Designing a minibinder against Azospirillum sigma-54

The target is listed as RNA polymerase subunit sigma-54 from Azospirillum, and the sequence may cover just one domain.

Target sequence: MRLPLQVSFRNLHPSEFLEAKIREKAAKLEKVFDGITRCDVVVERPHHDQRKGWMYHVRIDLTVPGGRIAVRGDDSHAHTDPRAAIRDAFDAAQRQLSDWIARKRTVEALEAAD

Starting minibinder, 75 residues: PSPEELLRMADALIRRADEERDEEAYIHLMNFVFRLVKRVKDEELIREVLRRAREADPEVYSRVYEAYELALRQQ

Computed backbone of the complex, before any changes:
């Protein structure tokens, strides 16, 4: 994978295992769009939920030509299993990236017809 | 560390994961196994760790095996 990837851990010890999972997911995003110039991921060990225990949040920022795509690490995507939090965040990132690509292609097509 | 020390560390993490059954204990164990496979490359030691995880509990084994397999895939 050629995509620069930065993984940060907030309120938990860094995990090479979790970094490897994230790298695998980021490589799949690079295959969707090879114009991504940077991927920044923050894994946060969580607030304590009284009924569920510790909840993990994952944030993703993708740098693309002319902009950024951001996936929020909020409670709507929090999980007790950090592997699930990573999966859900990257699924959201892929959906947002696909939407961004579609919008970019529409703009380019309109400009070329002009 | 010697193979014997590494096995004792793995055993302690396996027992903790089996007793506590929380995600932090699982991730700590999985991270240890991932690093063991990537850096130590002692097949006999790794096989023994897998065997002990299997004897402890199916869920512990599933977590250990995932870390092991990821480390192999990323070599």
């Amino acid at each position: 994978m050629r995509l620069p990837l930065q993984v940060s851990f907030r309120n938990l010890h860094p995990s090479e295992f979790l970094e490897a999972k994230i790298r695998e997911k980021a490589a799949k995003l690079e295959k969707v769009f090879d114009g991504i110039t940077r991927c920044d991921v923050v894994v946060e060990r969580p607030h304590h939920d009284q009924r569920k225990g510790w909840m993990y949040h994952v944030r993703i920022d993708l740098t693309v030509p002319g902009g950024r795509i951001a996936v929020r690490g909020d409670d709507s995507h929090a999980h007790t299993d950090p592997r699930a939090a990573i999966r859900d965040a990257f699924d959201a990132a892929q959906r947002q990236l696909s939407d961004w690509i579609a919008r970019k292609r529409t703009v380019e097509a309109l400009e070329a017809a002009d | 560390p010697s193979p014997e020390e590494l096995l004792r560390m793995a055993d302690a993490l396996i027992r903790r994961a089996d007793e506590e059954r929380d995600e932090e204990a699982y991730i700590h164990l999985m991270n240890f196994v991932f690093r063991l496979v990537k850096r130590v490359k002692d097949e006999e030691l790794i096989r023994e760790v897998l065997r002990r995880a299997r004897e402890a509990d199916p869920e512990v084994y599933s977590r250990v095996y995932e870390a092991y397999e990821l480390a192999l895939r990323q070599q």

The target's site centers on a helix bearing E16, F17, L18, A20, K21, R23 and E24. Nearby lie loop residues S15, R45, T80 and D81, strand residue Y56, and P82 and R83 on another helix. The binder faces it with helix 2 (contact positions 23–39) and helix 4 (59–74).

All structures and effects here come from computation, not from experiment. Each step changes the template, the best binder so far.

1. Problem: Binder E23 touches target T80 and D81, E24 pairs with R45, N31 hydrogen-bonds to S15 and the E16/F17 backbone, and E66 pairs with K21 and R83. What does E23Y+E24R+N31K+E66S do?

Solution: Predicted affinity falls sharply, and no reliable pose emerges. Removing acids and adding bases probably suits the target's basic residues poorly. The template stays.

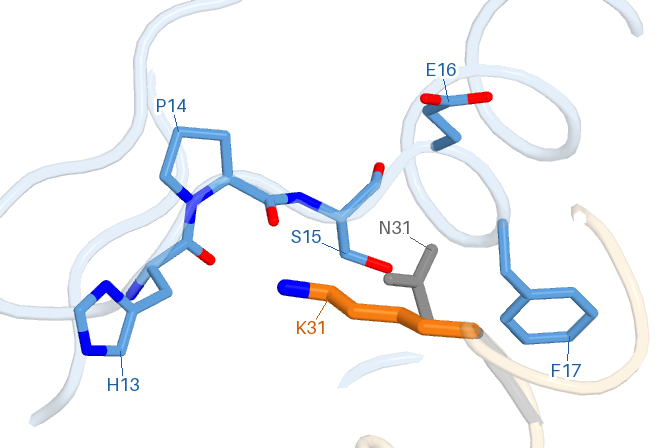
N31K overlaid on the template's pose near target S15, E16 and F17, with the old side chain gray, the new orange and the target blue. Here and below, any dashes link polar atoms that lie close in one sampled model; the text follows the consensus of the predictions, so the two can differ.

2. Problem: Binder E23 lies near target D81, M30 touches F17, R35 pairs with E16, and L70 covers F17, A20 and K21. How does E23R+M30Q+R35H+L70V fare?

Solution: It is far less likely to bind, by the model, and is dropped. Its placement is uncertain, but less nonpolar cover for F17 may contribute.

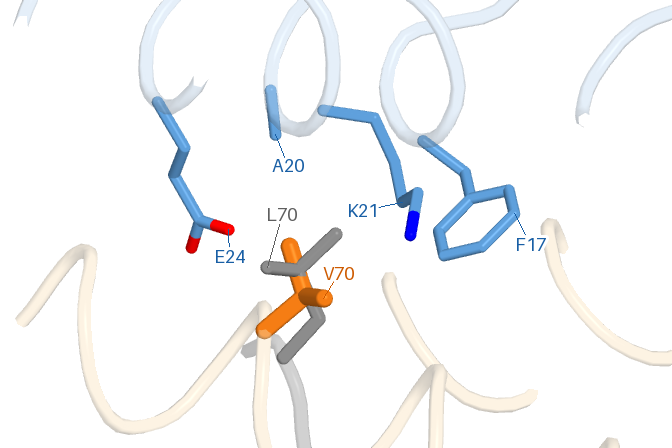
L70V beside target F17, A20, K21 and E24.

3. Problem: Binder D22, in a loop, has no lasting contact. E23 sits near target D81, M30 touches F17, and F34 rests on E16, F17 and A20. What follows from D22T+E23A+M30A+F34Y?

Solution: Predicted affinity rises, and this becomes the template. A23 touches target Y56, A30 and Y34 keep their predecessors' partners, and T22 stays out of contact. Relieving repulsion from D81 may help, though no change is tested alone.

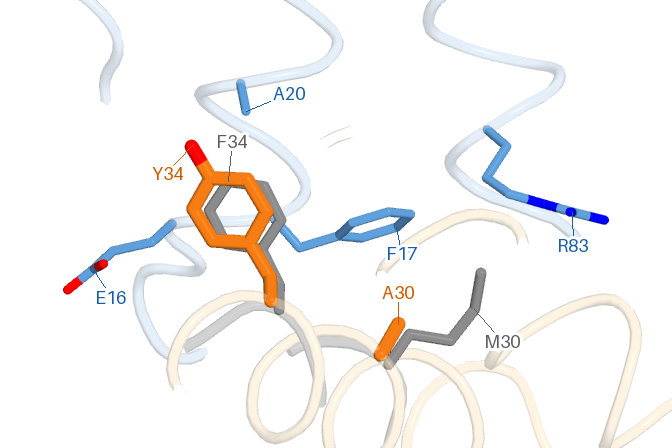
F34Y and M30A with target E16, F17, A20 and R83.

4. Problem: Binder A23 touches target Y56, I27 meets L18 and P82, Y34 covers E16, F17 and A20, and R73 pairs with E24. What about A23Q+I27L+Y34R+R73Y?

Solution: The set is predicted to destabilize the complex greatly and is discarded. No dependable pose results; losing both a ring beside F17 and a salt bridge could explain it.

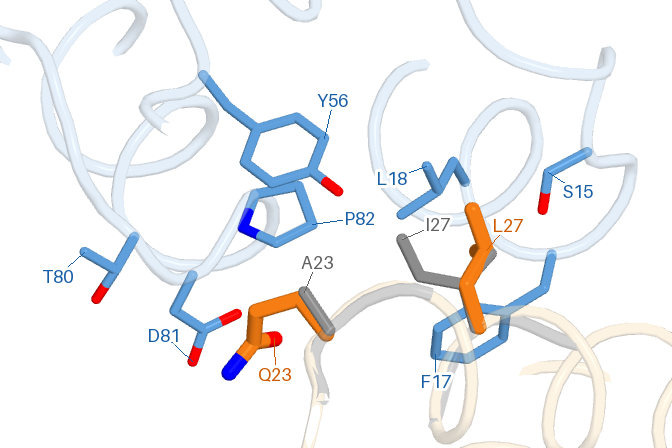
I27L and A23Q overlaid on the template's pose near target L18, Y56 and P82.

5. Problem: Binder R39, E66 and R73 form salt bridges with target E16, K21/R83 and E24 respectively, while L70 touches F17, A20 and E24. How does R39K+E66V+L70V+R73N compare?

Solution: Predicted affinity drops steeply, with no trustworthy pose, so the template stands. Valine and asparagine lack the charges needed for the bridges at 66 and 73, a plausible cost.

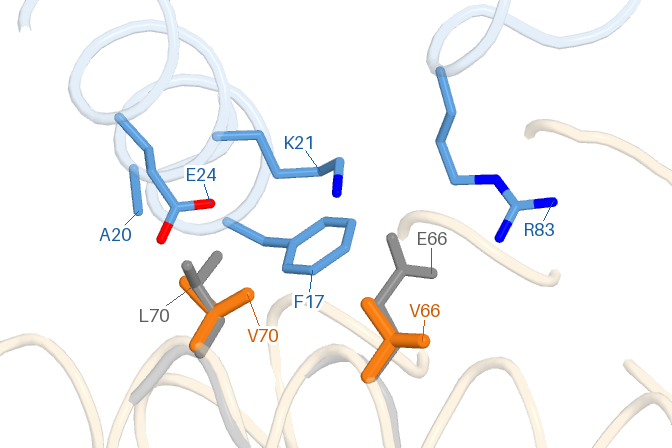
L70V and E66V overlaid on the template's pose near target F17, K21 and R83.

6. Problem: Binder Y34, E66 and L70 all touch target F17, and R39 pairs with E16. What is the effect of Y34M+R39Q+E66D+L70M?

Solution: By the model, binding is much less likely, and the variant is set aside without a clear pose. Aspartate keeps the charge but may lack reach, and flexible methionines may enclose F17 less well.

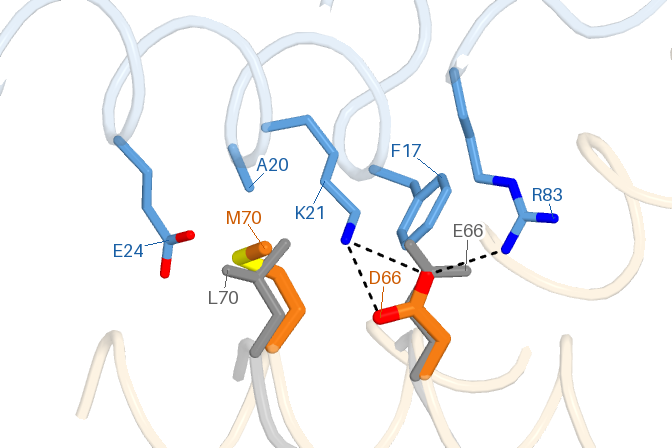
L70M and E66D with target F17, K21 and R83.

7. Problem: Binder R35 and R39 both pair with target E16, R63 lies against R83, and L70 touches F17, A20 and E24. What does R35N+R39E+R63I+L70H bring?

Solution: A large fall in predicted affinity leaves the template in place. N35 hydrogen-bonds to E16, E39 loses contact, and I63 touches R83. H70 meets A20, K21 and E24 but leaves F17, and binder Q74 loses its hydrogen bond to A20. Losing both E16 salt bridges probably matters.

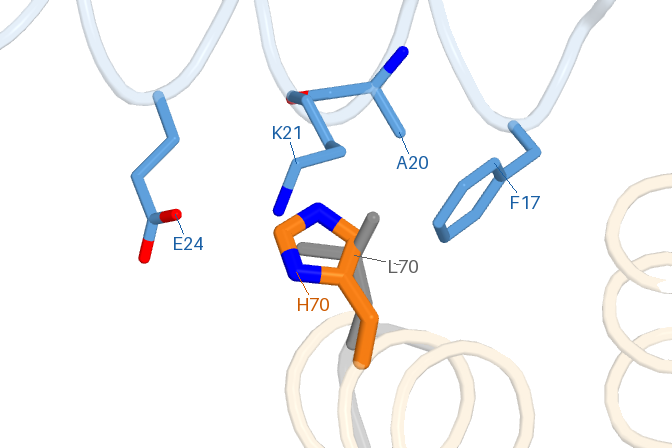
L70H among target F17, A20, K21 and E24.

8. Problem: Binder A30 touches target F17, R35 pairs with E16, E66 pairs with K21 and R83, and Q74 hydrogen-bonds to the A20 backbone. Does A30V+R35Y+E66A+Q74S help or hurt?

Solution: It is predicted to destabilize the complex severely and is not kept. The pose is unresolved, but neutral residues at 35 and 66 would forfeit three salt bridges.

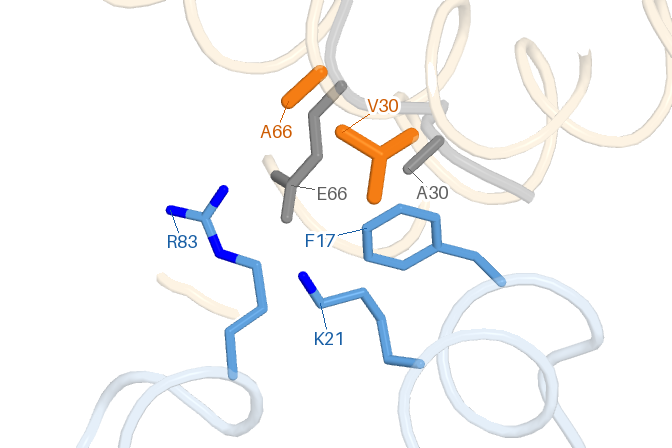
E66A and A30V near target F17, K21 and R83.

9. Problem: Binder A30 meets target F17, while R35, E66 and R73 pair with E16, K21/R83 and E24. What happens with A30L+R35Y+E66K+R73Q?

Solution: The model finds binding far less likely and settles on no pose. Lysine at 66 would face two positive partners, suggesting repulsion. The template remains.

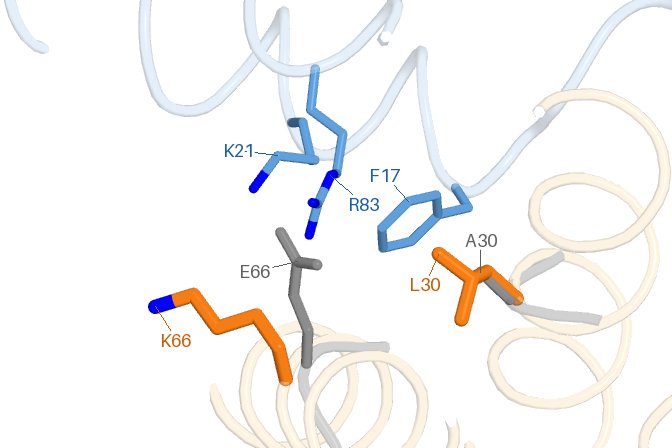
E66K and A30L overlaid on the template's pose near target F17, K21 and R83.

10. Problem: Binder I27 touches target L18 and P82, N31 hydrogen-bonds to the E16/F17 backbone, R63 neighbors R83, and R73 pairs with E24. How does I27W+N31E+R63K+R73Q perform?

Solution: Predicted affinity falls a long way, and the changes are dropped. W27 adds contacts with target L12, S15 and Y56, E31 keeps the backbone bonds, and K63 still faces R83. However, Q73 only grazes target E24, and binder A23, E24 and E66 lose Y56, R45 and F17 respectively. The bulky tryptophan may displace its neighbors.

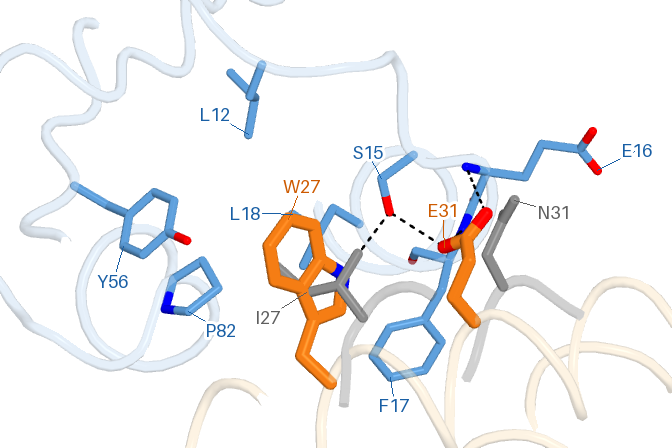
I27W and N31E with target S15, F17, L18, Y56 and P82.

11. Problem: Binder I27 touches target L18 and P82, L70 covers F17, R73 pairs with E24, and Q74 bonds to the A20 backbone. What comes of I27V+L70V+R73V+Q74L?

Solution: The complex is predicted to be strongly destabilized, with no credible pose, and the template is retained. Valines shorten the packing side chains and favor helices less, either of which might contribute.

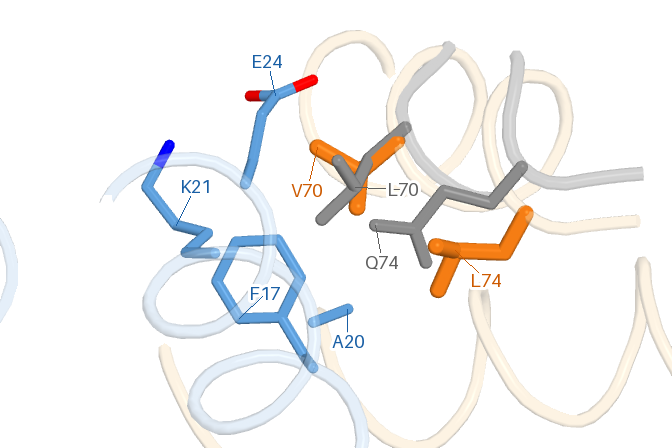
L70V and Q74L overlaid on the template's pose near target F17, A20 and E24.

12. Problem: Binder A23 touches target Y56, N31 bonds to the E16/F17 backbone, R63 lies by R83, and A67 meets F17. What does A23N+N31F+R63K+A67M do?

Solution: Binding becomes much less likely, by the model, so nothing carries forward. No firm pose is available, but phenylalanine cannot make N31's hydrogen bonds, and methionine may crowd F17.

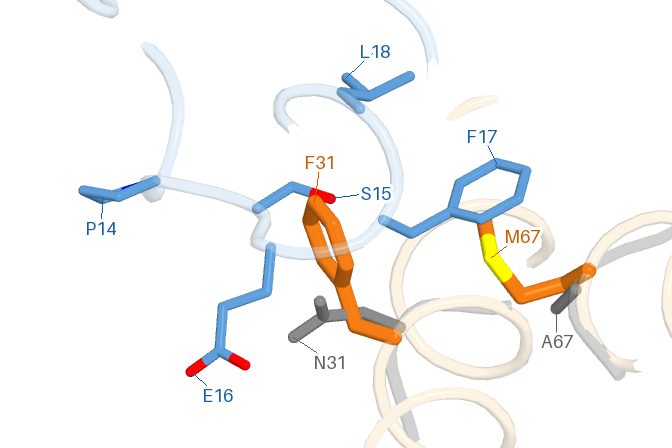
N31F and A67M overlaid on the template's pose near target S15, E16 and F17.

13. Problem: Binder N31 bonds to the target's E16/F17 backbone, R63 neighbors R83, A71 has no lasting contact, and Q74 bonds to the A20 backbone. How does N31D+R63W+A71G+Q74M fare?

Solution: It is predicted to stabilize the complex and becomes the template. D31 keeps the backbone bonds and hydrogen-bonds to S15; its charge should suit the start of the target helix. W63 packs against F17, P82 and R83, M74 touches A20 and R23, and G71 remains uninvolved. Binder E59 and S62 now bond with R83, although E59 also nears acidic D81. Replacing repulsion with packing at 63 plausibly helps, but the credit cannot be divided.

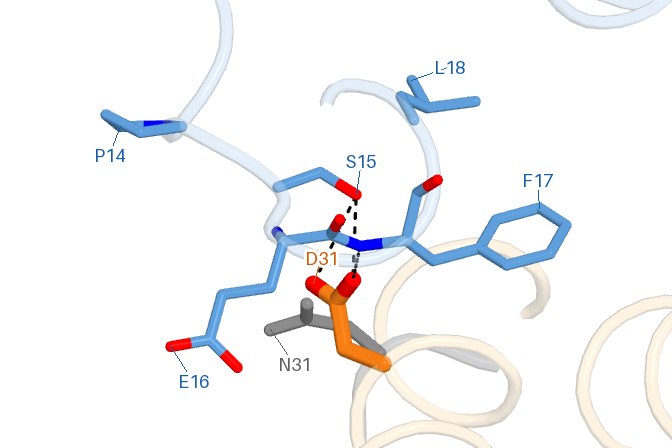
N31D beside target S15, E16 and F17.

14. Problem: Binder A30 touches target F17, D31 bonds to S15 and the E16/F17 backbone, R35 pairs with E16, and W63 spans F17, P82 and R83. What about A30G+D31H+R35D+W63Y?

Solution: Predicted affinity falls heavily, no convincing pose appears, and the template holds. Aspartate at 35 may repel E16, and glycine may loosen helix 2.

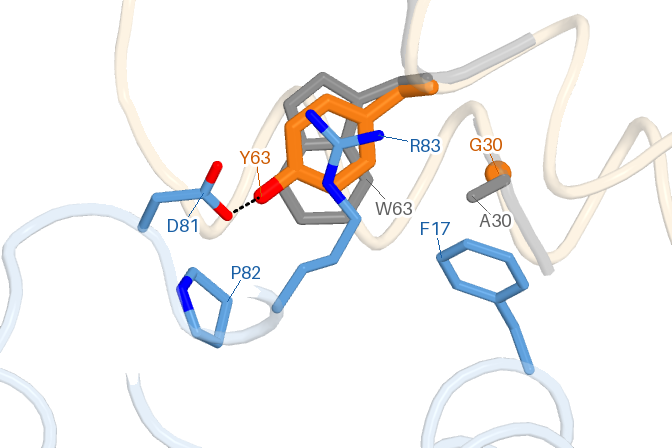
W63Y and A30G near target F17, D81, P82 and R83.

15. Problem: Binder A23 touches target Y56, E24 pairs with R45, I27 meets L18 and P82, and W63 spans F17, P82 and R83. What results from A23F+E24Y+I27K+W63Y?

Solution: This variant is far less likely to bind, by the model, and is discarded. F23 reaches L18, Y56 and P82, Y24 hydrogen-bonds to R45, and K27 turns toward H13, P14 and S15. Y63 bonds to D81 but leaves P82, and binder Y34 loses F17. The new contacts apparently cannot repay the lost salt bridge and packing.

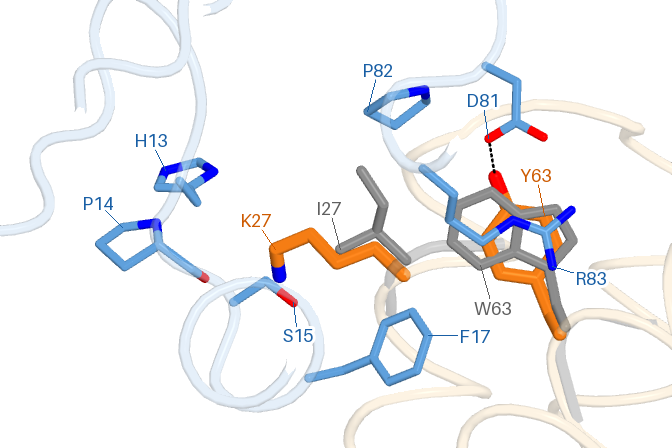
W63Y and I27K with target P14, S15, F17, D81 and R83.

16. Problem: Binder A30 touches target F17, S62 hydrogen-bonds to R83, E66 pairs with K21 and R83, and R73 pairs with E24. How does A30V+S62Q+E66R+R73Q compare?

Solution: It is predicted to destabilize the complex greatly and is not adopted. V30 still touches F17, but Q62 loses contact, Q73 scarcely reaches E24, and R66 faces positive R83. Binder E59 loses R83 and W63 loses F17, though K38 gains a bridge to E16. Disruption around R83 is a likely cause.

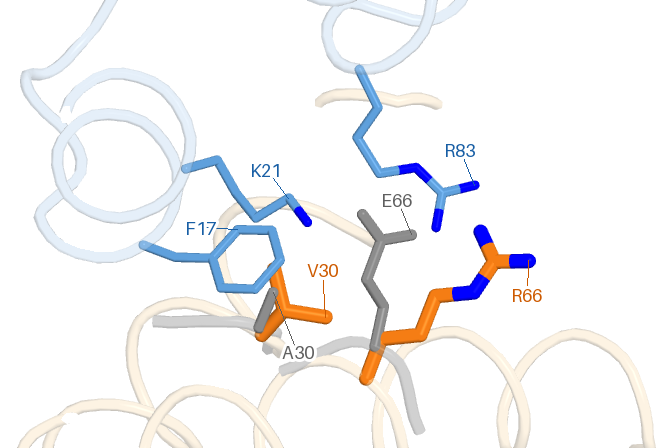
E66R and A30V near target F17, K21 and R83.

The best design comes from step 13 and carries D22T+E23A+M30A+N31D+F34Y+R63W+A71G+Q74M. It is more likely to bind than the start, by the model, and its interface is confidently predicted.

Final sequence: PSPEELLRMADALIRRADEERTAEAYIHLADFVYRLVKRVKDEELIREVLRRAREADPEVYSWVYEAYELGLRMQ

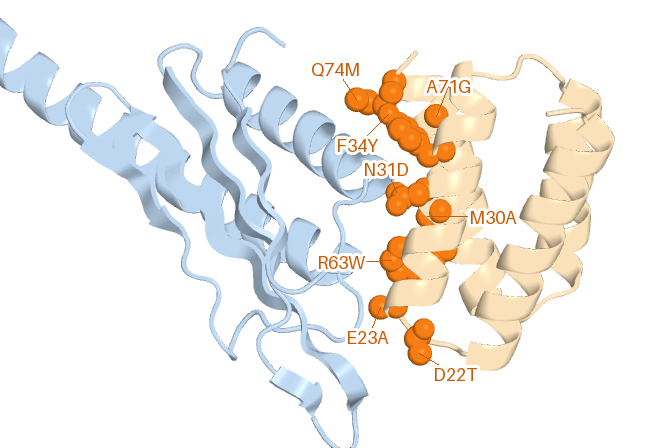
The final complex, with the target pale blue, the binder pale orange and side chains that differ from the start as orange spheres.

What does this target want? Changes always come in groups, so single-position preferences are inferences. The predictions favor enclosing target F17 with small binder residues at 30 and 67, aromatics at 34 and 63, and leucine at 70. Isoleucine at 27 covers target L18 and P82, alanine suits 23, and a short hydrogen-bond acceptor at 31 meets the start of the target helix.

Around this core, they favor complementary charges: binder arginines at 35 and 39 for target E16 and at 73 for target E24, and binder glutamates at 24 for R45 and at 66 for K21 and R83, supported by E59 and S62. They disfavor removing or reversing these charges, placing large rings or lysine at 31, and replacing L70. Every set that alters binder E66, L70 or R73 fares much worse in the model, and extra contacts do not appear to compensate for broken salt bridges or lost packing on F17.